# Refining a minibinder against an SprT-like domain-containing protein

The target is an SprT-like domain-containing protein from Thermodesulfobacteriales.

Target sequence: MLPCPHILAETSALAEELVFEHYGLSSRLLRSLQYEARFLREGWPFPEEALAVLVRGQRPRGPEPYCIFFPYGRPLPCSRAFLPALMLYIFTHELVHMVRFVRYEVPYHLRMEKREEEEIRVHAKAREILSPLAHWPGLAETLERFDRIYLRKRS

Starting binder sequence: GEDHVSFLIKNEEYGVEVIIVVAPNEEEGLLTATVTILPERPLSEEEKERLKKEYKEWVKKEFPGYPLKIIVRFVGDEGDVDVEVVNN

Predicted structure:
């Protein structure tokens, strides 16, 4: 199901509210935090299976900007009814990554053998943040889907 | 996803953004670095050659001691792709 700018805007705004409130980010940090979400129109350079990728930008001075890239014109693997839930999860997951980098809880260039542990941790946090919304159409199913992806790797 | 590192560089001199994705290629026994250049404006052939050279050097400097396959490509100009294999 192809995402559209309207769903992107609504789900990103909700994910921001949930993640930033959960972490209790200060007004100063929020004002300095710069990120955007973009469709990358051509030549997806990231792994083909990635639904979105968070990338830290380089800046000579000041806080590094971040970008969440989505593939342009690539359908997400969900029905129309579940698209808002999937987008909400994707944003929440990527924003948790960003917050952990910004707070120096994990290095951006995390070693490969420790990346799996970080993905599991980020998924668990996203699940915690989104659990009050489990009544939303498709969200419980979406969380269970990603449970199978991330928690399978622990066994 | 999990077996790559990505970089986003804004190059104001040329009006481009550069996405660099570095991932292991176990079949070839090297790191593959894909440099994707996103111009905000059309680039001359001279500008393209300078950017290819600059970001190949960037990858070599960032990943010393790795055998590398460096791919440089331009969004909007699919025919202008540069591939270099180097024992860095």

Every structure and binding outcome here is a computed prediction, with nothing measured in an assay.

## Candidate 1: I19V

Within the binder, the I19V substitution sharply decreases predicted affinity for the target. I19, on the binder's second strand, rests against the target's nonpolar P45, F46 and F69. Valine keeps the branched shape but is one carbon smaller, and the variant cannot be placed reliably on the target. The patch may need isoleucine's reach. The starting design remains the incumbent, the best so far and the base for the next candidate.

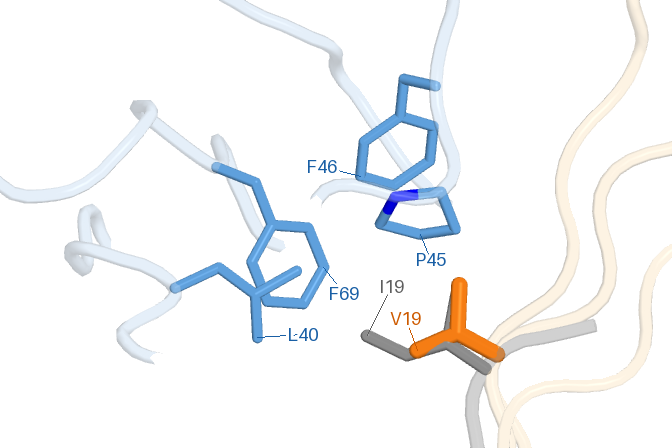
Binder substitution I19V, with the old side chain in gray, the new one in orange, and target residues L40, P45, F46 and F69 in blue. Throughout, dashed lines are the polar contacts of just the one model drawn; only those that persist from model to model count as bonds in the text.

## Candidate 2: E2S/S6A

For E2S/S6A, the model reports improved binding to the target. Binder loop residue E2 only grazes target R115, whereas S2 lies against target P47 and hydrogen-bonds to E49. On the binder's first strand, A6 keeps the contacts of S6, touching target F46 and V55 and making a backbone hydrogen bond to Y108.

Removing a negative charge near target E49 could help, as could removing a hydroxyl from nonpolar surroundings, but the two effects cannot be separated. Both substitutions enter the incumbent.

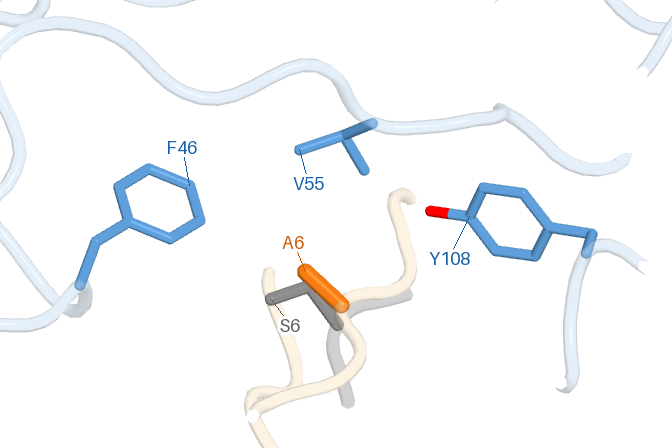
Binder substitution S6A beside target F46, V55 and Y108.

## Candidate 3: D3E/F7G

As I read the prediction, D3E/F7G is a large loss for binding. In the incumbent, loop residue D3 brushes target M112 and R115, while first-strand F7 lightly touches target V55, R56, Y108 and H109. The variant has no dependable bound arrangement.

Such faint contacts hardly explain the loss. Glycine's flexibility may destabilize the strand, although the longer acid at position 3 could also contribute. Neither substitution is kept.

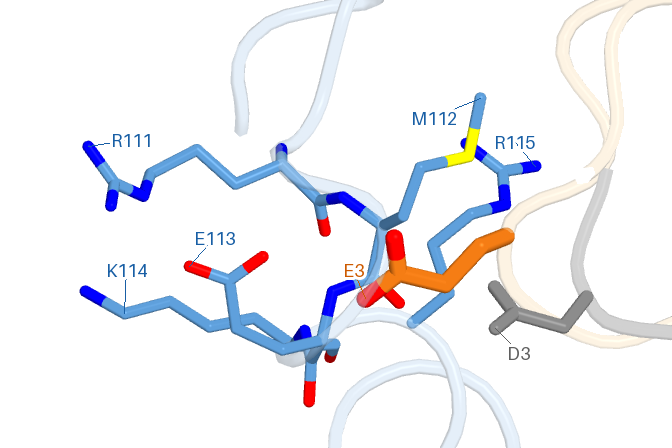
Binder substitution D3E, overlaid on the earlier design's pose, with target residues R111 through R115.

## Candidate 4: L38F

The L38F variant is predicted to bind the target more strongly than the incumbent. L38, on the binder's third strand, scarcely reaches target L40 and E42, while F38 settles against L40. The larger aromatic side chain probably closes a gap, turning a marginal contact into useful hydrophobic packing. L38F is carried forward.

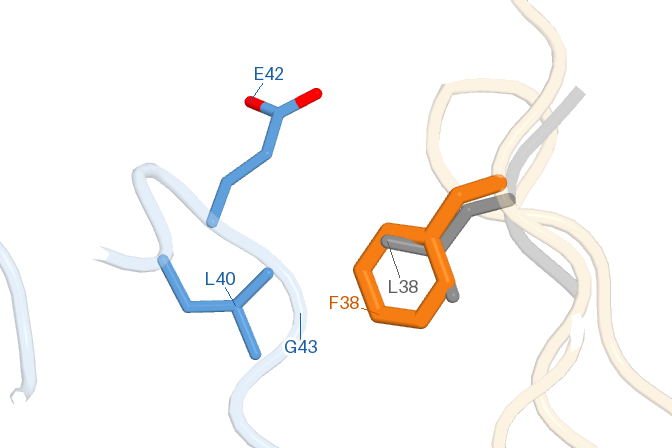
Binder substitution L38F with target L40, E42 and G43.

## Candidate 5: I19V

According to the structural model, I19V decreases binding to the target when made alongside E2S/S6A/L38F. This time the contacts can be compared: binder V19 still meets target P45 and F46 but loses F69. Binder T36 gains a contact with target P45, apparently too little to compensate. This supports the idea that position 19 must span the whole patch, and the incumbent keeps I19.

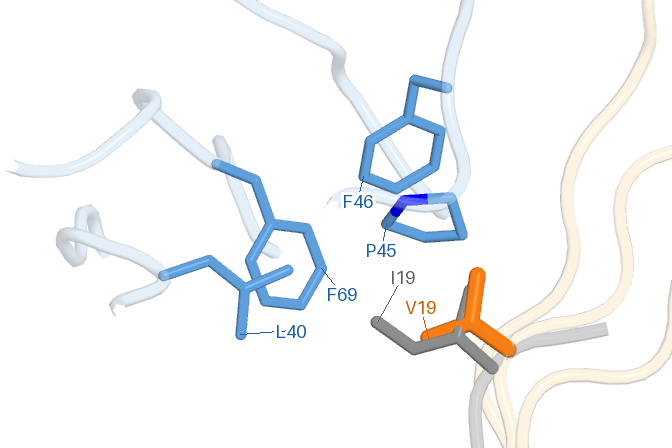
Binder substitution I19V among target L40, P45, F46 and F69.

## Candidate 6: T36L

For predicted binding to the target, T36L is very harmful. T36, on the binder's third strand, only skims target G43 and P45, and leucine makes fuller contact with both. However, binder I19 trades its contact with target P45 for one with L40. Binder V5 also leaves target Y108, and binder R73 loses its hydrogen bond to the backbone of target G43.

The added bulk seems to displace its neighbors, so a local gain comes at the expense of the wider interface. T36 stays.

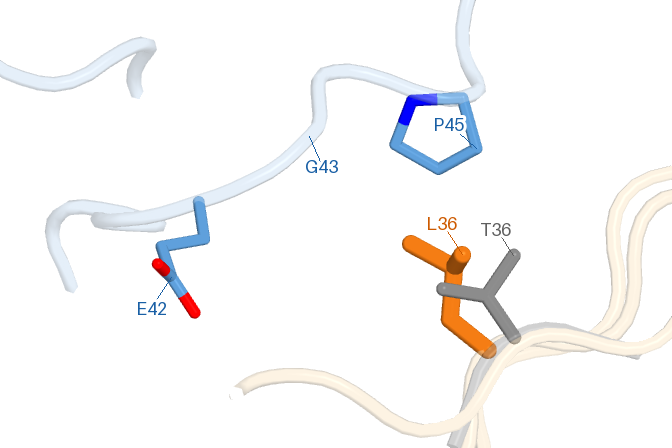
Binder substitution T36L near target E42, G43 and P45.

## Candidate 7: I19M

The I19M substitution greatly lowers the binder's computed affinity for the target. Whereas binder I19 sits against target P45, F46 and F69, the methionine variant yields no trustworthy placement. Methionine is nonpolar but unbranched and flexible, which suggests that this site depends on shape as well as hydrophobicity. The incumbent is unchanged.

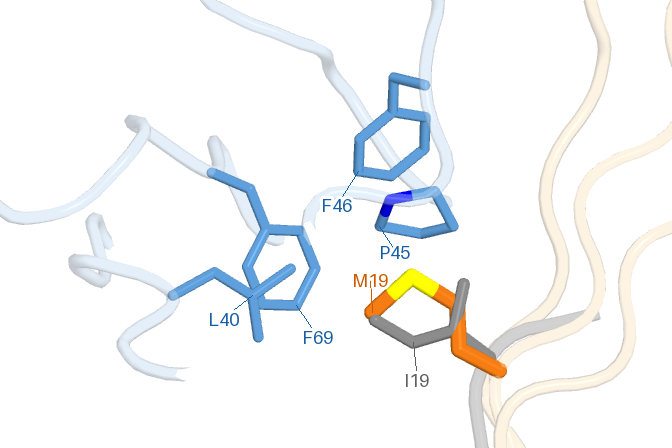
Binder substitution I19M with target L40, P45, F46 and F69.

## Candidate 8: E17W

The model's verdict on E17W is impaired binding to the target. E17, on the binder's second strand, forms a salt bridge with target R38. Tryptophan lies against the same arginine but offers no negative charge. Aromatic rings can pair well with arginine, yet here the charge pair appears to be worth more. E17 is retained.

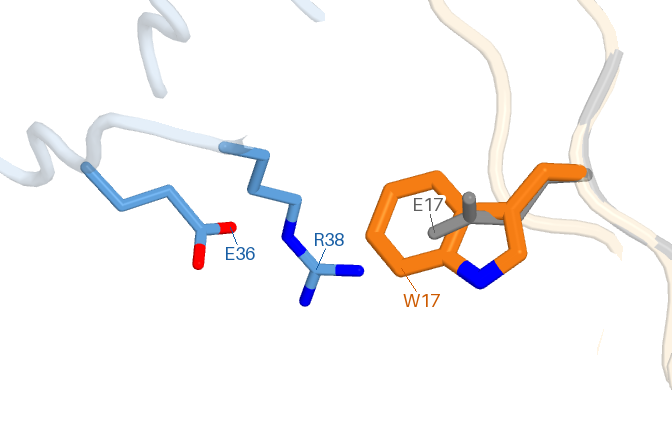
Binder substitution E17W beside target E36 and R38.

## Candidate 9: L8T

The way I see it, L8T is a gain for predicted binding. L8, on the binder's first strand, touches target F69 and forms backbone-to-backbone hydrogen bonds with target R56 and Q58. T8 preserves these interactions and adds contact with target V55.

Threonine branches at its beta carbon, a shape that favors extended strands. It may therefore support the backbone pairing while fitting the surface more neatly. L8T joins the incumbent.

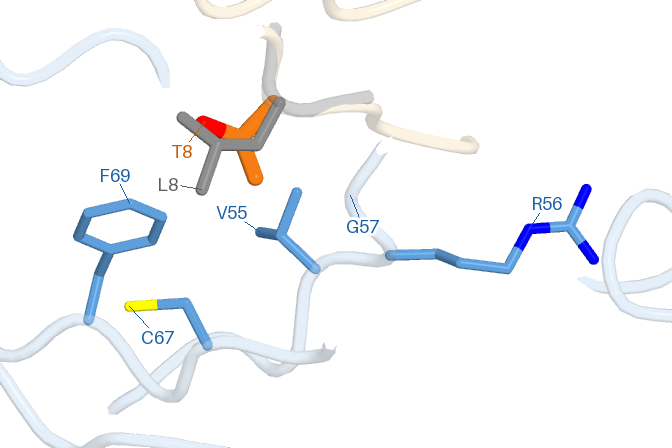
Binder substitution L8T with target V55, R56, G57, C67 and F69.

## Candidate 10: I19T

The I19T variant is expected to bind the target far less strongly than the incumbent. Binder I19 now contacts target L40, P45, F46 and F69, of which T19 keeps only P45 and F46. Threonine is shorter and brings a hydroxyl into a nonpolar patch, and both features probably count against it. The substitution is discarded.

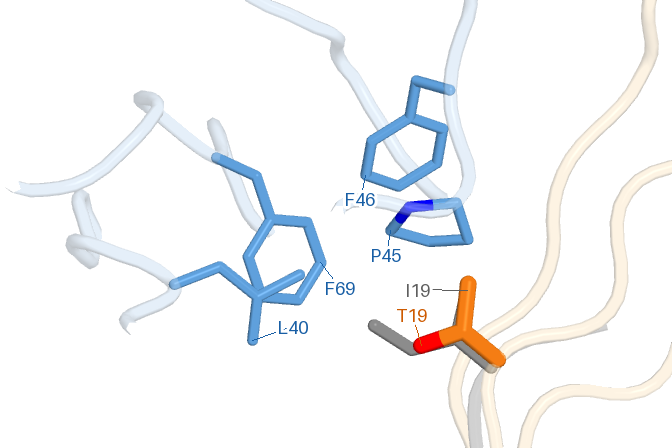
Binder substitution I19T beside target L40, P45, F46 and F69.

## Candidate 11: T8F

In the structural model, T8F decreases binding to the target. Binder F8 keeps threonine's contacts with target V55 and F69 and the backbone bonds to R56 and Q58, and it also reaches target C67. Further along, binder D3 loses contact with target E113 and its hydrogen bond to the R115 backbone, while binder H4 loses its backbone pairing with target R111.

The large ring may shift the strand enough to loosen the preceding loop. The incumbent keeps T8.

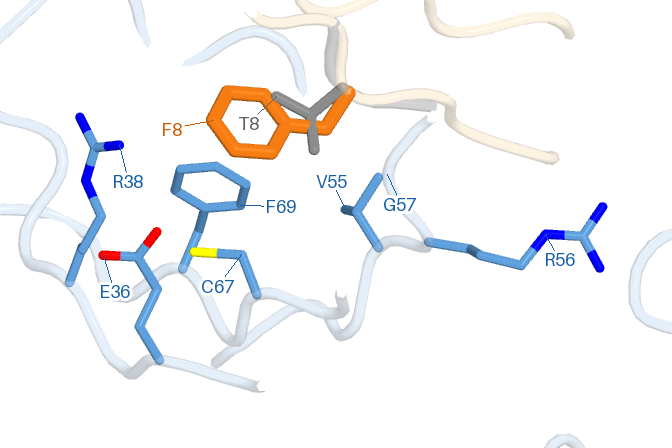
Binder substitution T8F with nearby target residues, including V55, R56, C67 and F69.

## Candidate 12: S2Y/V5F

For modelled binding to the target, S2Y/V5F is highly damaging. In the incumbent, S2 makes only glancing contact with target P47, E49 and R115. Y2 instead meets target V53 and hydrogen-bonds to E94 and the backbones of A52 and L54. On the binder's first strand, V5 touches target Y108 and M112, whereas F5 touches H109, M112 and R115.

Binder P24 gains contact with target M112, but binder D3 loses its hold on target M112, E113 and the R115 backbone. The rings may force this segment into a poorer arrangement, though neither can be blamed individually. Both are dropped.

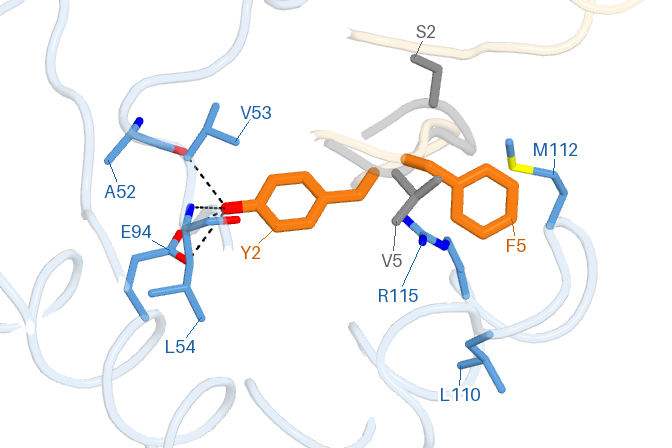
Binder substitutions S2Y/V5F with target A52, V53, L54, E94, L110, M112 and R115.

## Candidate 13: A6E/L31M

The A6E/L31M pair steeply reduces the binder's predicted affinity for the target. Binder A6 nestles against target F46 and V55, with a backbone hydrogen bond to Y108, and L31 on the binder's third strand touches target M112. The variant cannot be positioned with any certainty.

Burying a charged glutamate among nonpolar residues is a plausible cause, but a contribution from L31M cannot be excluded. The incumbent stands.

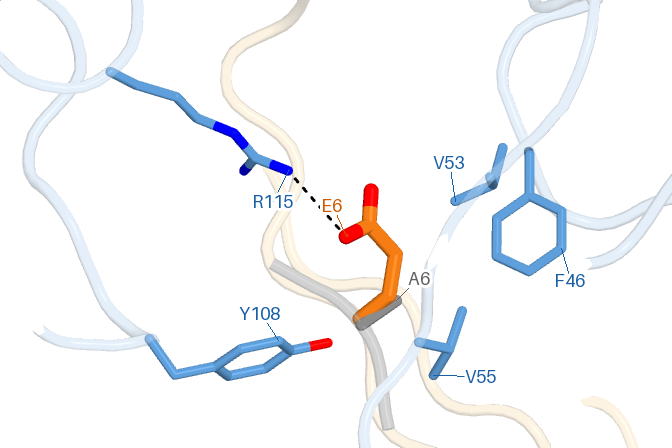
Binder substitution A6E with target F46, V53, V55, Y108 and R115.

## Candidate 14: H4Y

For H4Y, the model returns improved binding to the target. Binder loop residue H4 lies against target P47 and R115, and its backbone hydrogen-bonds to R111 and R115. Y4 retains all of this, reaches target V53 and adds a side-chain hydrogen bond to R115.

Tyrosine's longer ring and hydroxyl seem to suit this partly nonpolar, partly polar site. The gain comes even though binder A6 loses contact with target F46, and binder V22 with target M112. H4Y is carried forward.

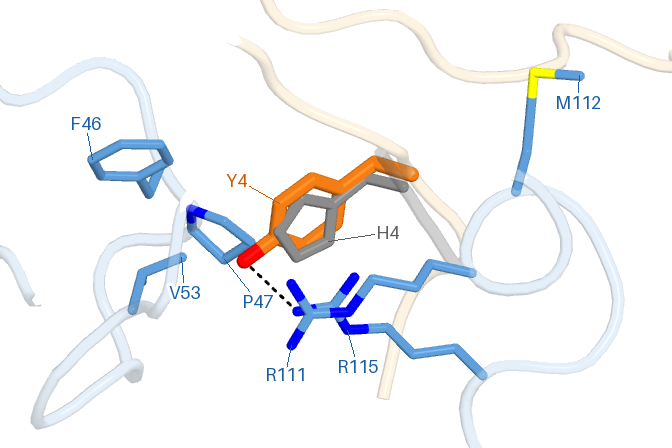
Binder substitution H4Y among target F46, P47, V53, R111, M112 and R115.

## Candidate 15: F63S

By my reading of the model, F63S is a loss for binding. Binder loop residue F63 leans on target H109 and M112, while serine makes no consistent contact with the target. Binder W58 also loses its hydrogen bond to target Q58. Binder V5, I9 and V22 gain contacts with target H109, Q58 and M112, respectively, but these apparently cannot replace the ring's broad surface. F63 stays.

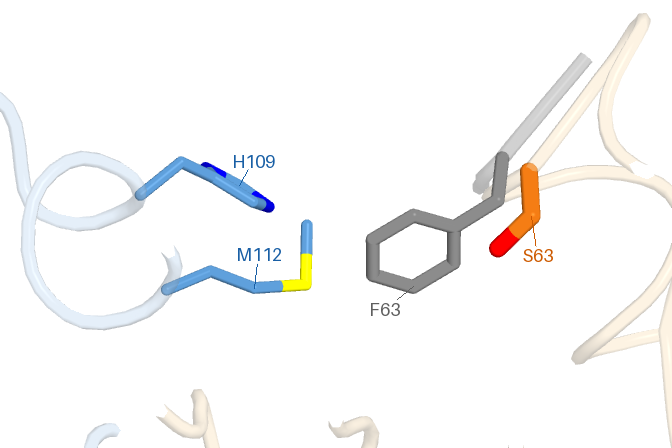
Binder substitution F63S beside target H109 and M112.

## The resulting design: E2S/H4Y/S6A/L8T/L38F

The best design overall carries these five substitutions. It is predicted to bind far better than the starting design, and its interface is modelled with confidence.

Final binder sequence: GSDYVAFTIKNEEYGVEVIIVVAPNEEEGLLTATVTIFPERPLSEEEKERLKKEYKEWVKKEFPGYPLKIIVRFVGDEGDVDVEVVNN

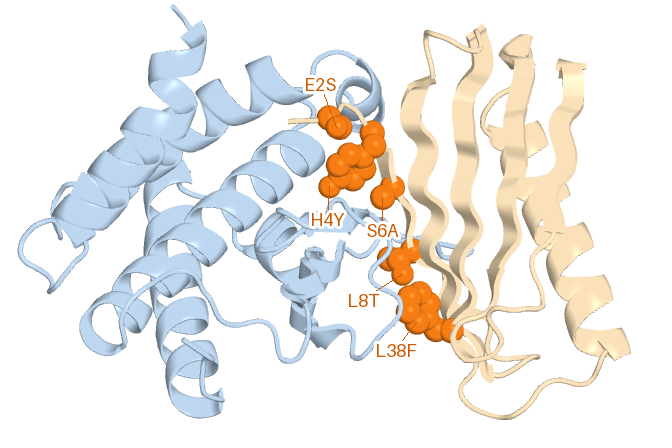
The whole final complex, with the target in pale blue, the binder in pale orange, and side chains that differ from the start as orange spheres.

## What this target wants from a binder

The predictions favor closely fitted hydrophobic side chains over the target's L40, P45, F46 and F69. Binder I19 spans this patch, flanked by V21 and the aromatic F38, and valine, methionine and threonine all fare worse in its place. Nearby, they favor an acid at binder position 17 to pair with target R38.

Along the binder's first strand, the predictions favor compact residues at positions 6 and 8, where the backbone hydrogen-bonds to target Y108, R56 and Q58. Threonine does best of those tried at 8, while alanine at 6 is supported only together with serine at 2. Aromatic rings are preferred at binder position 4, where tyrosine reaches target V53 and R115, and at 63, where phenylalanine covers target H109 and M112.

The predictions argue against adding bulk simply to gain contacts: T36L, T8F and S2Y/V5F each make new ones while disrupting others. Glutamate at binder position 6 and glycine at 7 also look risky, although each is tested only alongside another substitution.